# Reshaping a minibinder for phosphoribosyl-AMP cyclohydrolase

The starting design was a 94-residue helical minibinder set against phosphoribosyl-AMP cyclohydrolase from *Chromobacterium violaceum*.

Target sequence: MSSVSASWLDEVKWDDKGLVTAIAQDAASGRVLMVAWMNRESLQLTADTGIAHYWSRSRRKLWKKGEESGHLQTVRELRLDCDGDVIVMQIEQIGGIACHTGRESCFYRRFENGGWTTVDAVLKDPRAIYHP

Starting binder: SREDRVLDIFVDVFEELAPGNLSESEEDFGYFSIDPFFMANDIDRLSDDEVVRKFREMFYRFLEDSNFSEEQKRHLREFLEEYLRVVRERLRQQ

The two are predicted to dock like this:
Amino acid sequence: MSSVSASWLDEVKWDDKGLVTAIAQDAASGRVLMVAWMNRESLQLTADTGIAHYWSRSRRKLWKKGEESGHLQTVRELRLDCDGDVIVMQIEQIGGIACHTGRESCFYRRFENGGWTTVDAVLKDPRAIYHP
Amino acid sequence: SREDRVLDIFVDVFEELAPGNLSESEEDFGYFSIDPFFMANDIDRLSDDEVVRKFREMFYRFLEDSNFSEEQKRHLREFLEEYLRVVRERLRQQ
Repeated sequence: MSSVSASWLDEVKWDDKGLVTAIAQDAASGRVLMVAWMNRESLQLTADTGIAHYWSRSRRKLWKKGEESGHLQTVRELRLDCDGDVIVMQIEQIGGIACHTGRESCFYRRFENGGWTTVDAVLKDPRAIYHP
Repeated sequence: SREDRVLDIFVDVFEELAPGNLSESEEDFGYFSIDPFFMANDIDRLSDDEVVRKFREMFYRFLEDSNFSEEQKRHLREFLEEYLRVVRERLRQQ
């Protein structure tokens, strides 16, 4: 079994909280879907399993996105930027909804006419995931 | 750091006040604003009042962009205002 201190993890420029920014991009369309944190453990798990794992600071735990819904993010490719401080992932978003608003992407507002306009449809009703 | 302490207050108050069903979103629906908010904002450059105001603005924008019913939105706004009242009180005690 490989060492947990693999040299490739050391090439990442972890911030003062042990985190790196990770961008999820749809492999088929090229659409940027979301941004979240990873730490060493979540990046290692992502590489080992081919399923996106993030780190949630507020919950202080690994975040395997889609674990409960089955709407996992399967990873096709990982890239590290030239400064080592951002990861971009080419992923397939199972279920096609990456954003908690029910949209494909969290990047659903476009700069136009001096403001930010919502330009993407809600594809899945968030009422199905929030139960007052 | 201050940023860590502010985040801890937001989390602690959420755990104390949130209904159980709000905390179980697989898309961080119950916490949907905490990590992204702290990721998007340099907390050390904001006053406590600015932090609360920006969080409120982000949450109201989320509600405007949602398809929640008006009854659901009313409940979520009521929760948010009580949540932020307690957060602001805790921030003052530091």

On the binder's first helix, Glu3 and Asp4 formed salt bridges with the target's Lys17 and Arg57, and Asp8 with its Arg60. On the second, Asp35 hydrogen-bonded to the target's Ser56–Ser58 stretch, while Met39 rested on a nearby strand. The third helix lay against target His100, Tyr108 and Arg109.

All structures and outcomes here were computed, not measured. Each candidate was built from and compared with the best design so far, called the template.

## 1. Tyrosine in place of Arg61

Tyrosine in place of Arg61 versus the template: a large predicted advantage to the template. On the third helix, the arginine had sat near the like-charged target Arg109. Tyrosine removed that pairing and hydrogen-bonded to target Arg109 and Thr118. However, binder Phe62 left target His100 and binder Asp65 lost its hydrogen bond to target Tyr108, which may have outweighed the local gain.

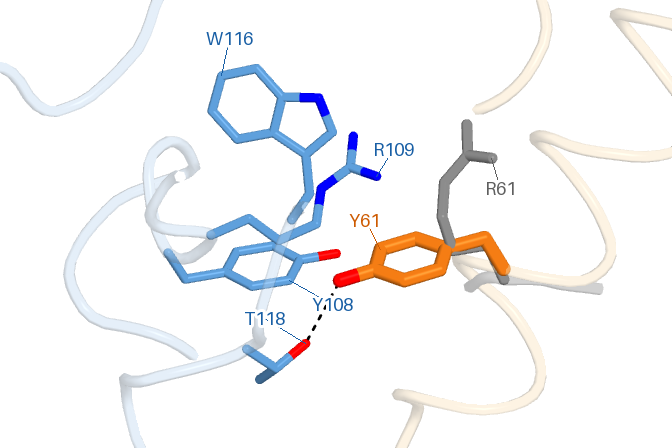
Tyrosine (orange) in place of Arg61 (gray), with target Tyr108, Arg109, Trp116 and Thr118 in blue. These views use one predicted model apiece and draw its polar contacts as dashes; only those that persist from model to model count as bonds in the text.

## 2. Histidine in place of Ile34

With histidine in place of Ile34, the binder was predicted to grip about the same, so the template stayed. This second-helix isoleucine had leaned on target Ser58, which histidine only grazed. The binder shifted, trading salt bridges to target Lys17 and Arg59 for packing against Ile129 and Tyr130.

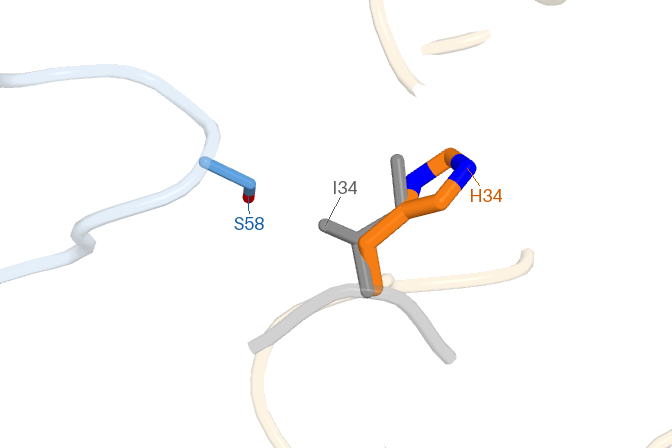
Histidine in place of Ile34, beside target Ser58.

## 3. Tryptophan in place of Leu22

Set against the template, the candidate with tryptophan in place of Leu22 bound slightly tighter in the prediction, and became the new template. This loop position, previously without a lasting contact, gained a backbone hydrogen bond to target Arg59. The pose also moved: binder Glu24 paired with target Lys61, and binder Asp28 switched from target Arg59 to Lys65. The benefit may have come from that repositioning.

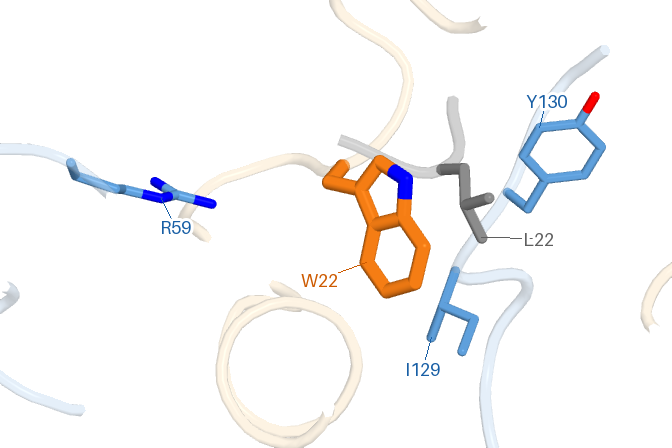
Tryptophan in place of Leu22, with target Arg59, Ile129 and Tyr130.

## 4. Alanine in place of Glu27

After alanine went in place of Glu27, the binder was expected to bind as before, and the change was dropped. In the template, this second-helix glutamate had bridged to target Arg59 and hydrogen-bonded to Trp63. Alanine could do neither, but binder Asp28 took over Arg59 as the pose shifted, perhaps compensating.

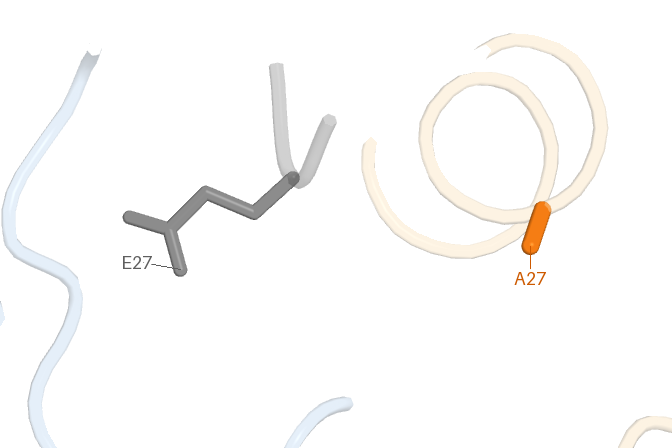
Alanine in place of Glu27, with the old binder overlaid on the new pose and no target residue near enough to draw.

## 5. Phenylalanine in place of Met39

Introducing phenylalanine in place of Met39 gave steady predicted binding, and methionine stayed. The ring covered the same target Val35, Ala36 and Trp37, adding Thr21, while the binder resettled and exchanged contacts elsewhere. This patch seemed to accept either hydrophobic side chain.

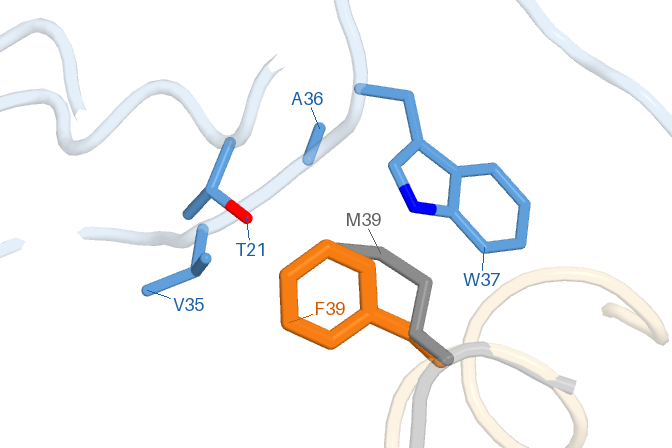
Phenylalanine in place of Met39, with target Thr21, Val35, Ala36 and Trp37.

## 6. Histidine in place of Pro36

In a word, the prediction for histidine in place of Pro36 was "better", and the change was kept. Neither residue held a stable target contact in this comparison, though the pose moved and binder Asp28 returned to target Arg59. The contacts offered no clear explanation. Proline lacks a backbone hydrogen-bond donor, so replacing it may have relaxed the second helix.

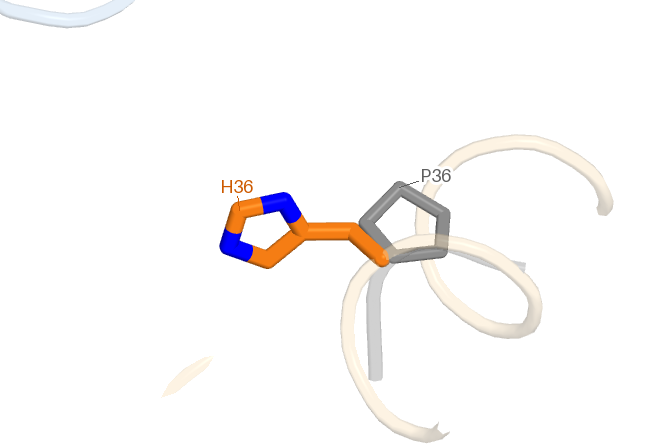
Histidine in place of Pro36, with no target residue within drawing range.

## 7. Leucine in place of Asn67

Leucine in place of Asn67 versus the template: the computed advantage went to the template. In the loop after the third helix, leucine retained the contact with target Val122 and added Gly102. Elsewhere, binder Val11 and Asp35 lost packing against target Arg60 and Trp37, respectively. Asparagine may have suited the loop's shape better.

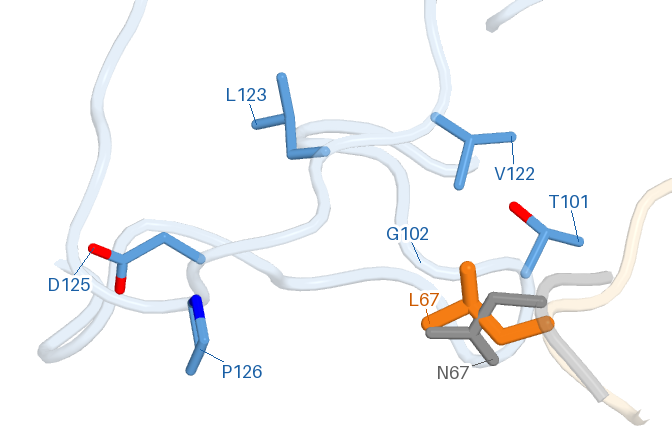
Leucine in place of Asn67, near target Thr101, Gly102, Val122 and Leu123.

## 8. Serine in place of Phe32

With serine in place of Phe32, the modelled grip improved, and this candidate became the template. The second-helix ring had touched target Trp63 and His100, whereas serine touched only His100. Binder Asp8 also gained a backbone hydrogen bond to target Arg60, suggesting that less bulk let the binder seat more comfortably.

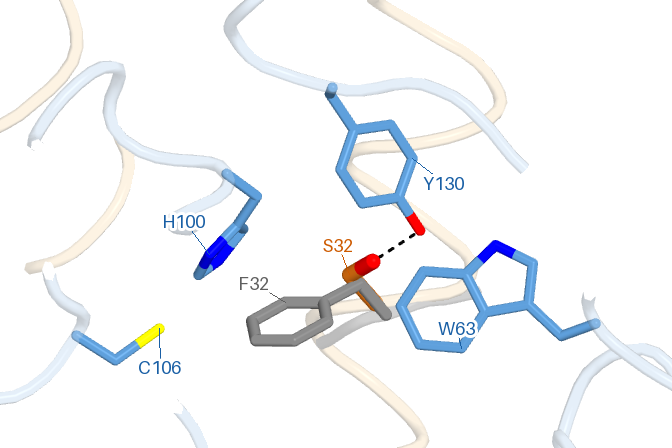
Serine in place of Phe32, with target Trp63, His100, Cys106 and Tyr130.

## 9. Changes at Asp4, Glu24 and Ser32

This candidate put glutamate in place of Asp4, lysine in place of Glu24 and aspartate in place of Ser32. It was predicted to bind about the same as the template, and none of the changes was kept. Lys24 removed a like-charge pairing with target Glu68, and Asp32 gained a salt bridge to target Arg59. Glu4, however, lost the bridges to target Lys17 and Arg57. Gains and losses may have cancelled.

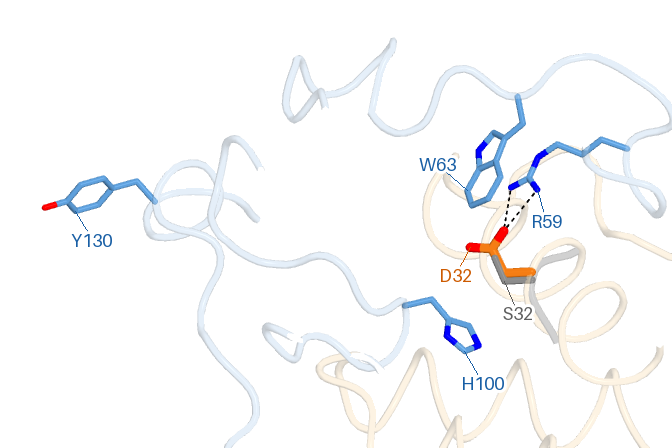
Aspartate in place of Ser32, with target Arg59, Trp63, His100 and Tyr130.

## 10. Changes at Glu3, Phe62 and Asp65

After aspartate went in place of Glu3, glutamine in place of Phe62 and leucine in place of Asp65, the binder was expected to bind slightly tighter. All three were carried forward. Asp3 preserved the bridges to target Lys17 and Arg57, and Gln62 replaced packing on target His100 with a hydrogen bond. Leu65 could not hydrogen-bond to target Tyr108, but still lay against its ring and kept the backbone bond to Arg103. No single change could be credited.

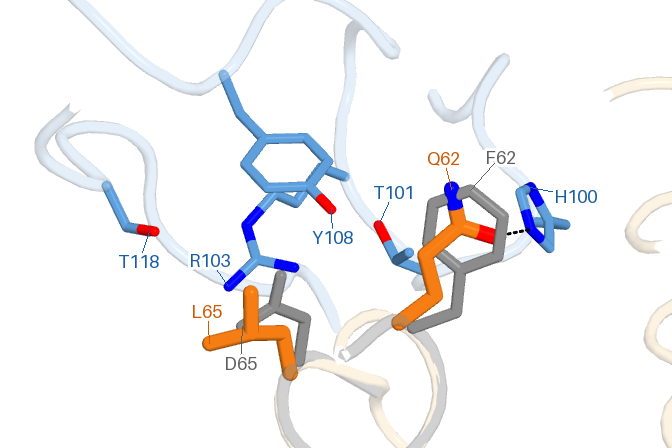
Leucine in place of Asp65 and glutamine in place of Phe62, with target His100, Thr101, Arg103, Tyr108 and Thr118.

## 11. Leucine in place of Val11

Introducing leucine in place of Val11 gave far looser predicted binding, so valine stayed. Both side chains nestled against target Ser58 and Arg60, but binder Ser1 lost its hydrogen bond to target Lys17, and binder Asp8 its backbone bond to Arg60. The longer side chain may have nudged the first helix out of position.

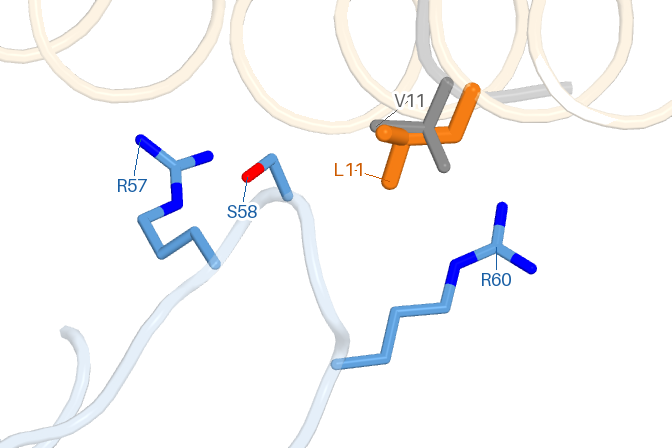
Leucine in place of Val11, with target Arg57, Ser58 and Arg60.

## 12. Changes at Leu7, Glu24 and Gln62

For tyrosine in place of Leu7, arginine in place of Glu24 and leucine in place of Gln62, the prediction was, in short, far worse. The template stood. The old residues had contacted target Arg57, Glu68 and His100, respectively. The candidate could not be placed reliably on the target, so neither a contact nor an individual change could be blamed.

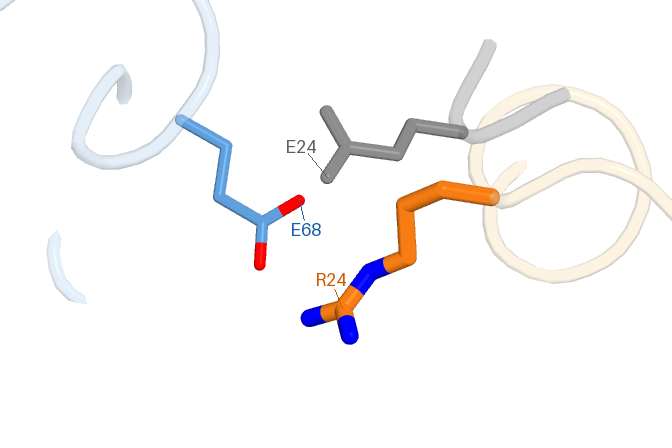
Arginine in place of Glu24, with target Glu68.

## 13. Tyrosine in place of Asp3

Tyrosine in place of Asp3 versus the template: the template held a wide predicted lead. Aspartate had formed salt bridges with target Lys17 and Arg57, while the neutral ring merely brushed Trp37 and Arg57. Losing negative charge beside this basic patch probably cost more than binder Glu24's new hydrogen bonds to target Glu68 and Ser69 repaid.

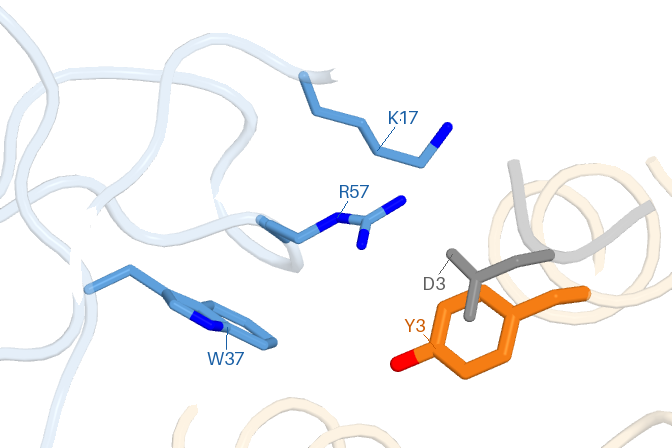
Tyrosine in place of Asp3, with target Lys17, Trp37 and Arg57.

## 14. Glutamate in place of Asp4

With glutamate in place of Asp4, this time alone, the computed grip was about the same, and aspartate stayed. Salt bridges to target Lys17 and Arg57 gave way to simple packing on Lys17. Binder Asp3 still paired with both, which may have cushioned the loss.

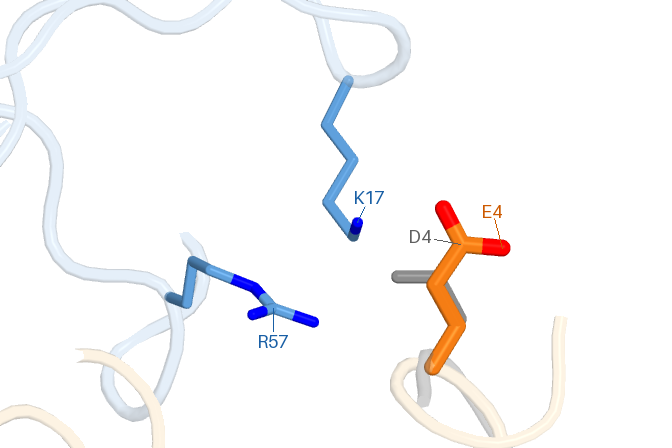
Glutamate in place of Asp4, with target Lys17 and Arg57.

## The best design and what the target wants

Candidate 10 was the best overall, with far better predicted binding than the start. It carried Asp3, Trp22, Ser32, His36, Gln62 and Leu65.

Final binder: SRDDRVLDIFVDVFEELAPGNWSESEEDFGYSSIDHFFMANDIDRLSDDEVVRKFREMFYRQLELSNFSEEQKRHLREFLEEYLRVVRERLRQQ

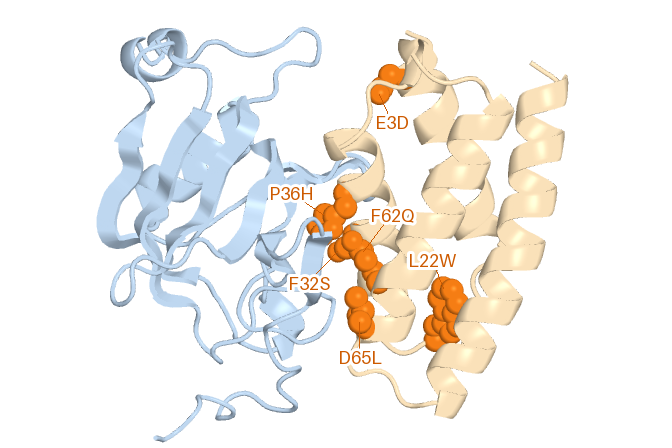
The final complex, with the target pale blue, the binder pale orange and side chains that differ from the start as orange spheres.

The predictions favored an acidic binder face against the target's Lys17, Arg57, Arg59 and Arg60. Binder positions 3, 4, 8, 12 and 28 supplied it, with the salt bridges at 3 apparently more important than those at 4. Binder Asp35, never varied, held the target's Ser56–Ser58 stretch through hydrogen bonds.

Around those contacts, the predictions favored a binder with compact valine at 11, tryptophan at 22, small serine at 32, histidine over proline at 36, and either methionine or phenylalanine at 39. Polar Gln62 facing target His100 and hydrophobic Leu65 facing target Tyr108 were supported only as part of a group.

The changes to avoid, by these predictions, were tyrosine at 3 or 61 and leucine at 11 or 67. Several of these kept or added local contacts while the interface lost others farther away.